# Nanobody edits against a secreted Streptomyces protein

The target was a secreted protein from Streptomyces, possibly a single domain of it.

Target sequence: MSLQTRKKNVLRSLGVLAAASALTLGLSGTAQAVPGWWIGWTSDAECGSARGLYGYWKDGTAQGKPFYDTEWDFDVHSYCANTSVSLYTKYKKWTGSKWVDYTRSYHRISAAGSGNNVADVRLYVCKVGVASSCGLIRPE

Starting nanobody, numbered sequentially: QVQLVESGGALVQPGGSLRLSCAASGFPVSRAFSRWYRQAPGKEREWVAGMFARTRKTSYEDSVKGRFTISRDDARNTVYLQMNSLKPEDTAVYYCNVLRWGEYWGQGTQVTVSS

Folding the sequences together gives this model.
């Protein structure tokens, strides 16, 4: 049965990109949730933004937890002088034998890319080197 | 202006095959997530298959896995659904859908599987 099919069917859009990872969400017995625009701002709301596409398909289940293939493609902008802005992620990964937790720090990623065997994915836009500046990217 | 035009729907016998096409204009399918949906009479529209834009990784609804294949020809700007081993319960209007900077739908093409 899937997936708590009932409850996850209401998962739409995924502001819960992070929560999508906490919920198995929204996909009525399907492994897909490909909402439209995803958008976020650095914590000051003025120096950085990211807007683009994020998608994920369920690829399997390990130890009762679903894992996903993902793909993203964002426009990332810096609006303040002398400020570099980039995407970052936190996630868990199924290695084939265990879950590894990459949620304890922000991991810099390219503006476009893909992932596999991941769960609990959160995407952020941050000033480079400034963890306090990270803002969560959510469905628009 | 974005347009999606499906074709290839037909009446076929159980066990038969069809290939649906979705010709896109107004944007490149290589930059969009591509999906097929279907809607049987009296039912809600349901997702059937999807494909990522850059990696081309695919996913399928459980009842069609192993029988249906989504694919894409970037030179022709066209998305396909190859449907094999068709069953009466596959009877539906099939819709192409793409997602990039908006969500776009085609008009649908009718597939009927009956003996």
């Amino acid at each position: 049965m899937s997936l708590q099919t009932r409850k996850k069917n209401v998962l739409r859009s995924l502001g819960v990109l992070a929560a999508a990872s906490a919920l198995t969400l929204g996909l009525s017995g399907t492994a897909q949730a490909v909402p439209g625009w995803w958008i976020g701002w650095t914590s000051d709301a003025e120096c950085g933004s990211a807007r683009g596409l994020y998608g994920y398909w369920k690829d399997g289940t390990a130890q009762g937890k679903p894992f996903y293939d993902t793909e993203w493609d964002f426009d990332v902008h810096s609006y303040c002088a002398n400020t570099s802005v980039s995407l970052y992620t936190k996630y868990k990964k199924w290695t084939g034998s265990k879950w590894v937790d990459y949620t304890r720090s922000y991991h810099r990623i390219s503006a476009a890319g893909s992932g596999n065997n991941v769960a609990d994915v959160r995407l952020y836009v941050c000033k480079v080197g400034v963890a306090s500046s990270c803002g969560l990217i959510r469905p628009e | 202006q974005v347009q999606l035009v499906e074709s290839g729907g037909a009446l076929v016998q159980p066990g038969g095959s069809l290939r649906l096409s979705c010709a896109a204009s107004g944007f490149p399918v290589s930059r969009a997530f591509s999906r097929w949906y279907r809607q049987a009479p009296g039912k809600e529209r349901e997702w059937v298959a999807g494909m990522f834009a850059r990696t081309r990784k695919t996913s399928y609804e459980d009842s069609v896995k192993g029988r249906f294949t989504i694919s894409r020809d970037d030179a022709r700007n066209t998305v396909y659904l190859q449907m094999n081993s068709l069953k009466p319960e596959d009877t539906a209007v099939y819709y192409c859908n793409v997602l990039r900077w908006g969500e776009y739908w085609g008009q649908g093409t009718q597939v009927t599987v009956s003996s």

All structures and binding outcomes here were predicted from modelled interfaces, not measured.

## Phe33 to Leu, Arg54 to Lys, Trp101 to Tyr

With these edits, predicted affinity fell sharply. No reliable pose emerged, so individual effects were unclear. Originally, binder Phe33 (CDR1) had covered target Leu53 to Gly55, binder Arg54 (CDR2) had hydrogen-bonded to target Glu71, Trp72 and Gly113, and binder Trp101 (CDR3) had rested on target Trp37.

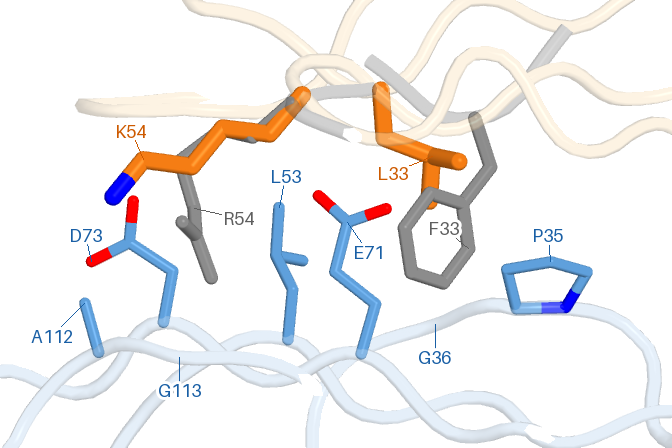
Phe33 to Leu and Arg54 to Lys near target Leu53, Glu71 and Gly113, with old side chains gray, new ones orange and target residues blue. Each close-up shows one of several predicted models, with close polar atoms joined by dashes; some don't hold up in repeat predictions, and the text doesn't count them.

## Phe33 to Tyr, Phe52 to Trp, Ala53 to Ser

Following these edits, predicted binding was greatly reduced, again without a dependable pose. Binder Phe52 (CDR2) had lain across target Gly55 to Trp57 and Asp69 to Glu71, while the binder's Ala53 backbone bonded to Glu71. Enlarging both aromatic rings may have crowded this surface.

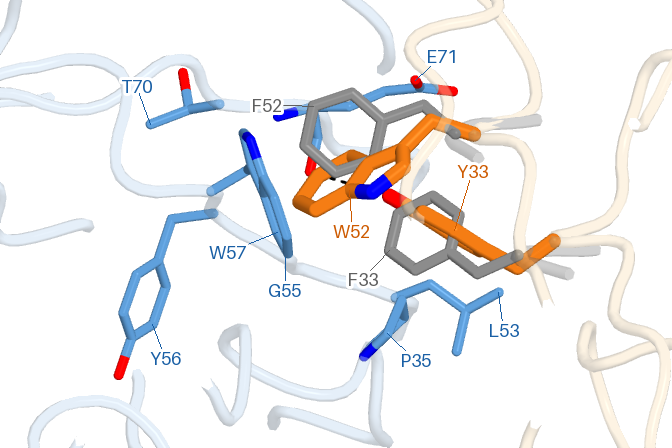
Phe52 to Trp and Phe33 to Tyr near target Leu53, Gly55, Trp57 and Glu71.

## Ser59 to Ile

Due to this CDR2 edit, the modelled interaction was reinforced. Serine had touched target Trp57; isoleucine met target Val34 instead, plausibly a good hydrophobic match. The pose shifted, bringing binder Phe33 and Phe52 onto target Pro35 and binder Arg31 into a salt bridge with target Asp73. This became the working design.

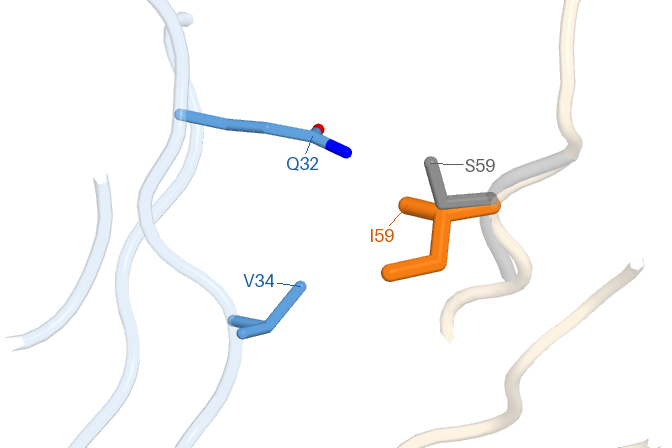
Ser59 to Ile near target Gln32 and Val34, with the old binder laid onto the new pose.

## Trp101 to Arg, Gly102 to Glu

When the binder carried this CDR3 pair, its predicted affinity rose. Trp101 had been hydrogen-bonding to target Asp75. In a shifted pose, arginine formed salt bridges with target Asp73 and Asp75 and hydrogen bonds with target Arg51, Asp73 and Phe74. Position 102 only grazed target Trp37 either way. A positive charge on an acidic patch seemed the likelier cause, though the edits were not separated. Both entered the working design.

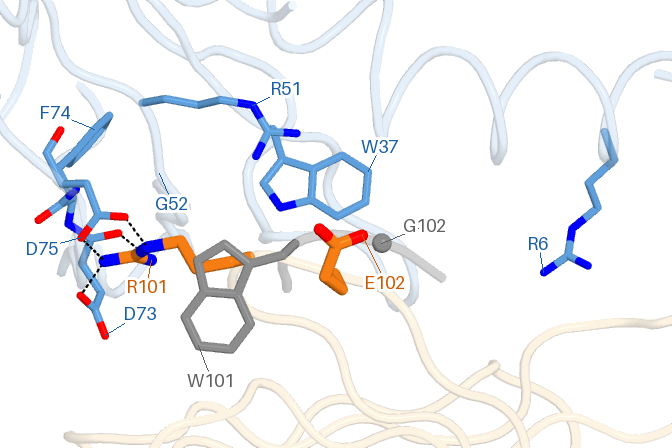
Trp101 to Arg and Gly102 to Glu near target Trp37, Arg51, Asp73 and Asp75.

## Arg31 to Val, Ala53 to Ser, Arg56 to Lys

Following these edits, predicted binding was reduced. Valine gave up the CDR1 salt bridge to target Asp73, and binder Arg101 loosened there too. Serine added a hydrogen bond to target Glu71, while lysine lost an already faint contact with it. The lost charge pairing may have outweighed the new bond.

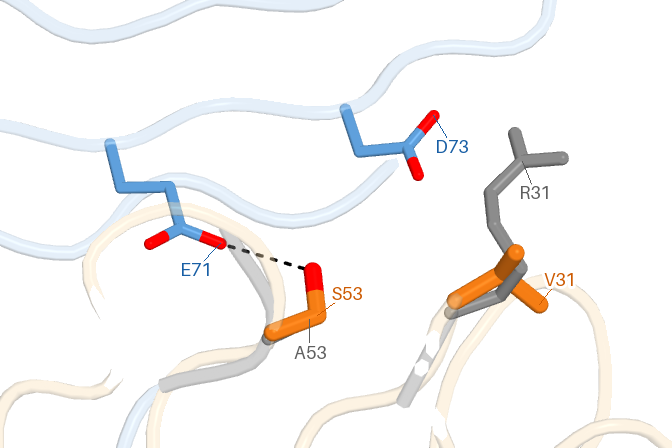
Ala53 to Ser and Arg31 to Val near target Glu71 and Asp73.

## Arg35 to Tyr, Phe52 to Trp

Due to this pair, the modelled interaction was severely undermined. Tyrosine in CDR1 packed against target Val34 and Pro35, which arginine had only brushed, and tryptophan spread onto target Tyr56, Asp69 and Thr70. However, the binder moved, and its Arg100 and Glu103 lost their hold on target Trp37. The combined bulk may have displaced CDR3.

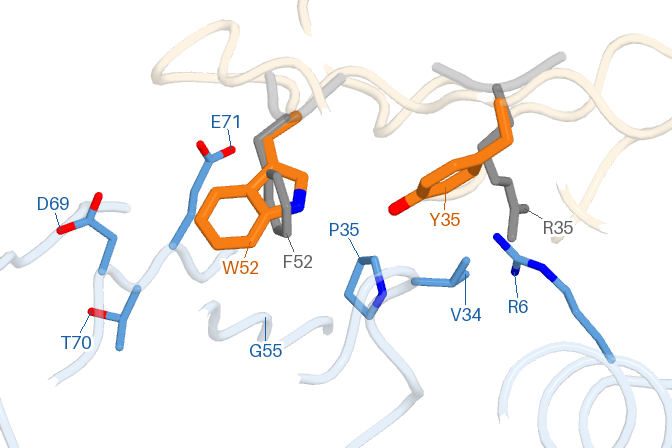
Phe52 to Trp and Arg35 to Tyr near target Val34, Pro35, Gly55 and Glu71.

## Leu99 to Arg, Arg101 to Ile, Glu103 to Leu

With these CDR3 edits, predicted affinity dropped steeply, and the binder could not be placed reliably. Leu99 had sat against hydrophobic target Trp37 and Leu53, an unpromising place for a charge. Isoleucine could not reproduce Arg101's salt bridges, and Glu103 had packed on target Trp37. Any of these changes could have contributed.

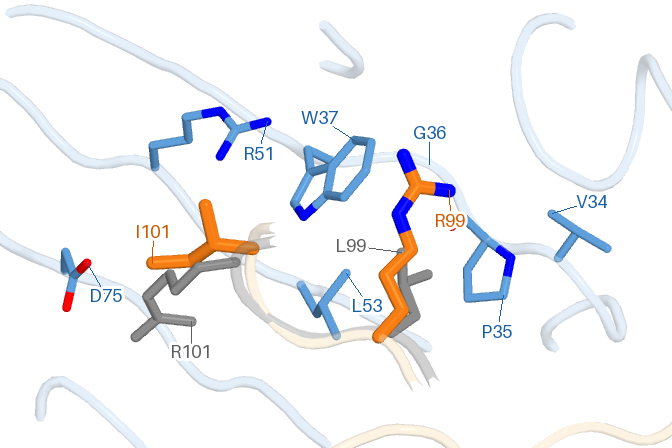
Arg101 to Ile and Leu99 to Arg near target Trp37, Leu53 and Asp75, with the variant laid onto the earlier pose.

## Glu103 to Leu

Following this edit alone, predicted binding was greatly reduced. Although more hydrophobic, leucine scarcely reached target Trp37, where glutamate had packed, and binder Arg101 lost contact with target Phe74. Glutamate may have helped position the loop.

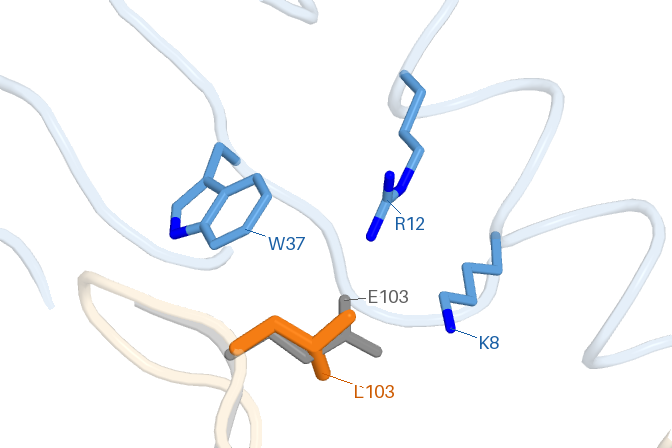
Glu103 to Leu near target Lys8, Arg12 and Trp37, with the old binder laid onto the new pose.

## Arg35 to Gly, Phe52 to Trp, Arg100 to Gln

Due to these edits, the modelled interaction was strengthened. In a shifted pose, tryptophan kept phenylalanine's contacts with target Gly55, Trp57 and Glu71 and added Pro35, Leu53 and Tyr54. Glycine made no lasting contact. Glutamine retained the backbone bond to target Trp37 but surrendered the salt bridge to target Asp73.

Trp52 had previously appeared in weaker designs alongside Tyr33 or Tyr35, so glycine perhaps made room for it, although no edit was isolated. All three joined the working design.

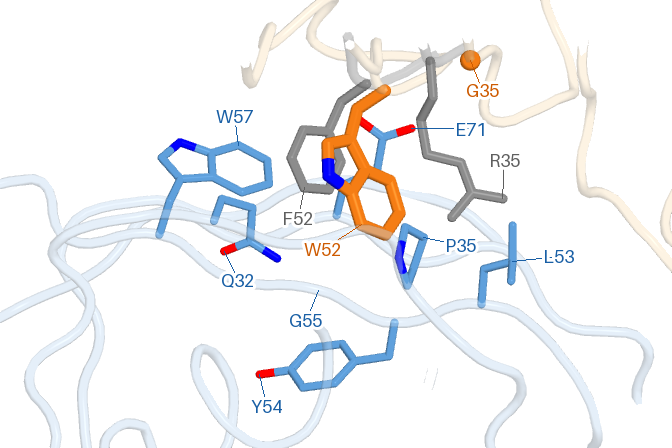
Phe52 to Trp and Arg35 to Gly near target Pro35, Leu53, Tyr54 and Trp57.

## Glu102 to Leu

When the binder carried this edit, its predicted affinity fell sharply. Both side chains only skimmed target Trp37, so direct contacts did not explain the result. The pose moved, and binder Gln100 and Arg101 lost hydrogen bonds to target Trp37, Arg51 and Asp73, suggesting an indirect effect on CDR3.

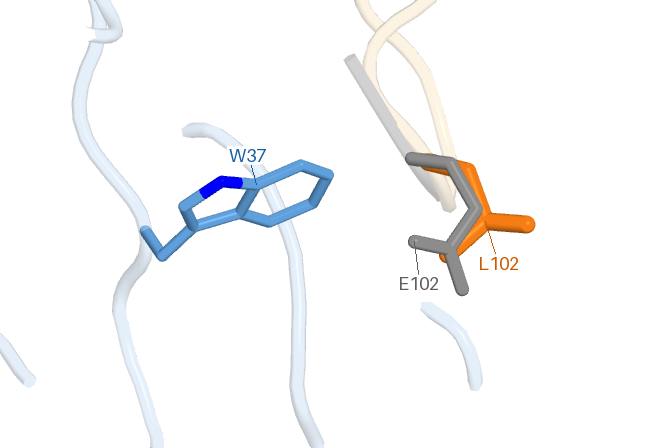
Glu102 to Leu beside target Trp37.

## Phe33 to Leu

Following this edit, predicted binding was much weaker. Leucine kept the contact with target Pro35 and added target Leu53, but the binder shifted. Its Gln100 traded target Trp37 for Asp73, and its Arg101 lost hydrogen bonds to target Arg51 and Asp73. The phenyl ring may have supported the pose that CDR3 needed.

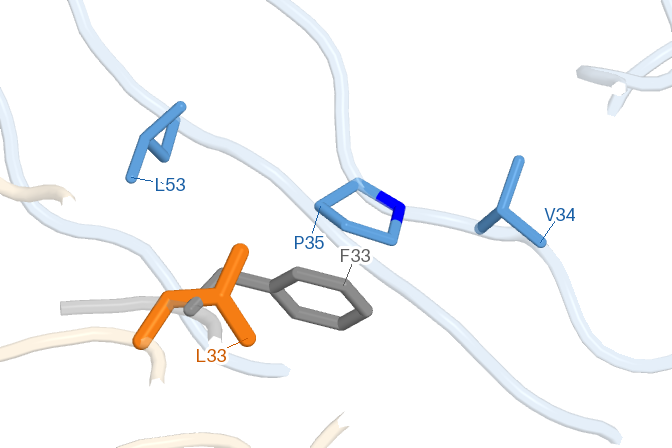
Phe33 to Leu near target Val34, Pro35 and Leu53.

## Lys57 to Tyr

With this CDR2 edit, the modelled interaction was essentially undisturbed. Tyrosine lay against target Trp57 as lysine had, suggesting that a ring could replace the long aliphatic chain. Binder Gln100 gained a hydrogen bond to target Asp73 without evident benefit, and the working design kept lysine.

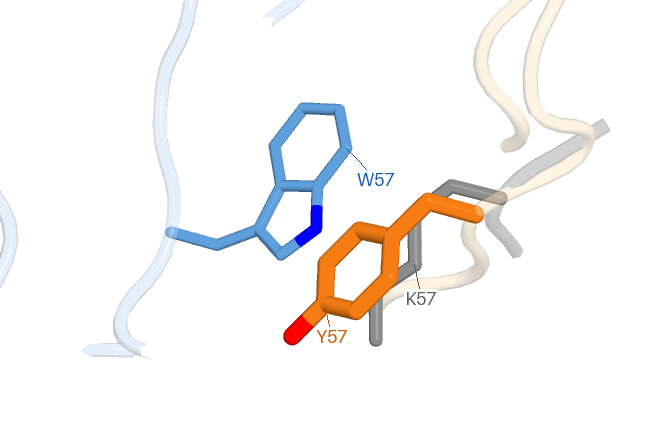
Lys57 to Tyr beside target Trp57.

## Lys57 to Arg

When the binder carried arginine here, its predicted affinity fell. Charge and packing on target Trp57 were preserved, leaving no local explanation. Elsewhere, binder Trp52 left target Leu53, and binder Arg101 loosened from target Asp73 and Phe74.

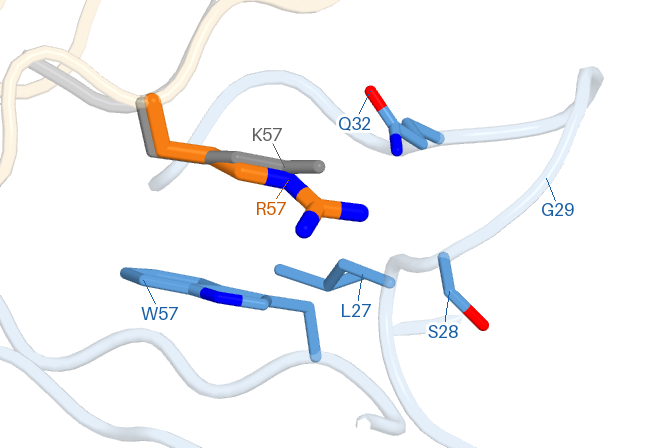
Lys57 to Arg near target Gln32 and Trp57.

## Ile59 to Tyr, Arg101 to Tyr

Following these edits, predicted binding was reduced. Tyr59 touched target Ala31 and Gln32, whereas isoleucine had by then settled on Gln32 and Ala33. Tyr101 still packed and hydrogen-bonded around target Asp73 to Asp75 but could form no salt bridges. The missing charge was a plausible, unisolated cause.

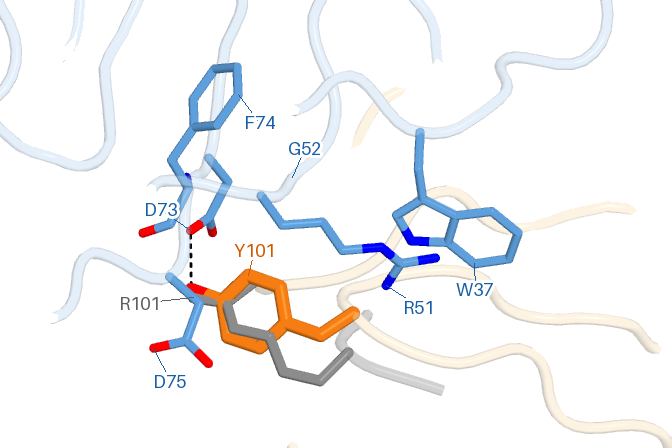
Arg101 to Tyr near target Arg51, Asp73, Phe74 and Asp75.

## Trp52 to Phe, Ile59 to Ser, Arg101 to Leu

Due to these edits, the modelled interaction was badly undermined. The pose changed: phenylalanine slid from target Leu53 and Tyr54 toward Asp69 and Thr70, and serine returned to target Trp57. Leucine abandoned the acidic patch and only brushed target Trp37. Losing Arg101's polar network probably contributed.

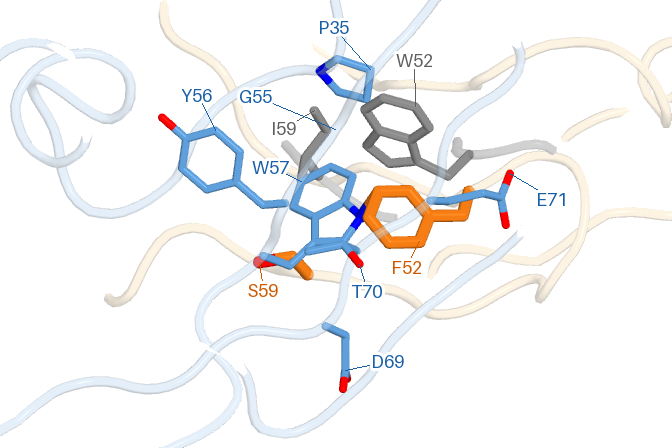
Trp52 to Phe and Ile59 to Ser near target Pro35, Trp57, Asp69 and Glu71.

## Ala53 to Leu, Arg101 to Ile, Glu102 to Ile

With these edits, predicted affinity fell steeply and no trustworthy pose remained. Leucine added bulk where the binder's backbone had bonded to target Glu71. The isoleucines removed the charge facing the target's aspartates and the glutamate beside it, echoing earlier hydrophobic replacements, but the effects could not be separated.

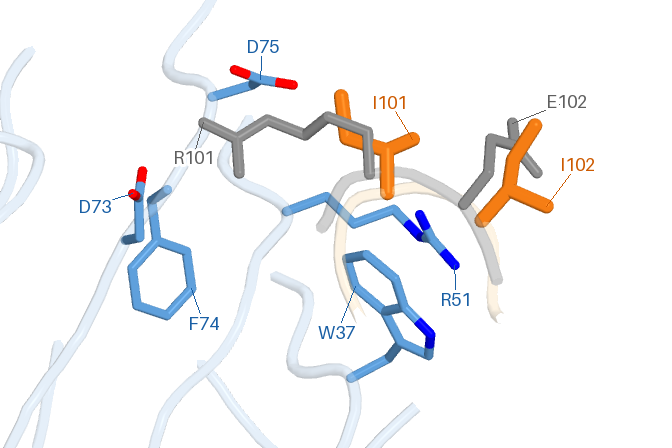
Arg101 to Ile and Glu102 to Ile near target Trp37, Asp73 and Asp75.

## The final design and what the target wants

The best design carried Arg35 to Gly, Phe52 to Trp, Ser59 to Ile, Arg100 to Gln, Trp101 to Arg and Gly102 to Glu. Its interface was modelled with confidence, and its predicted binding far exceeded that of the starting nanobody.

Final sequence: QVQLVESGGALVQPGGSLRLSCAASGFPVSRAFSGWYRQAPGKEREWVAGMWARTRKTIYEDSVKGRFTISRDDARNTVYLQMNSLKPEDTAVYYCNVLQREEYWGQGTQVTVSS

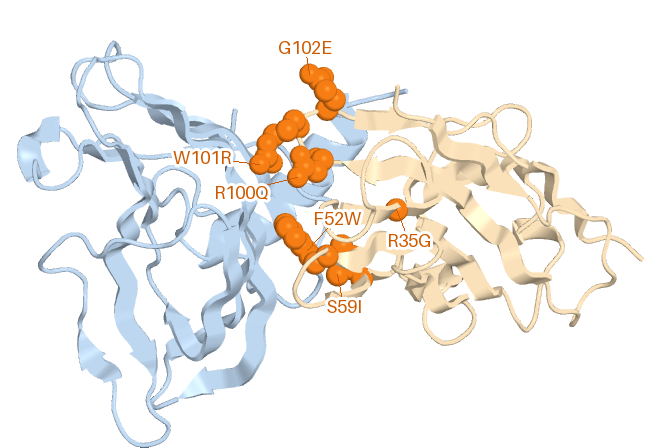
The final complex, with the target pale blue, the binder pale orange and side chains differing from the start as orange spheres.

The predictions favored positive charge against the target's acidic strand, with binder Arg101 at Asp73 and Asp75 and binder Arg31 at Asp73. Binder residues 53 to 55 held target Glu71 through backbone hydrogen bonds.

On the target's hydrophobic surface, they favored binder Phe33 on Pro35, Leu99 between Trp37 and Leu53, and Ile59 by Gln32 and Ala33. Binder Trp52 spanned target Pro35 to the strand bearing Trp57, but was favored only together with Gly35 and Gln100. Position 57 accepted lysine or tyrosine more readily than arginine.

The predictions also favored glutamate at binder positions 102 and 103, the latter ultimately packing on target Trp37 and forming a salt bridge with target Arg6. They argued against aliphatic replacements at 101 to 103, leucine at 33, and added bulk at 33 or 35 alongside Trp52. Extra local contacts tended not to help when CDR3 lost its hydrogen bonds in exchange.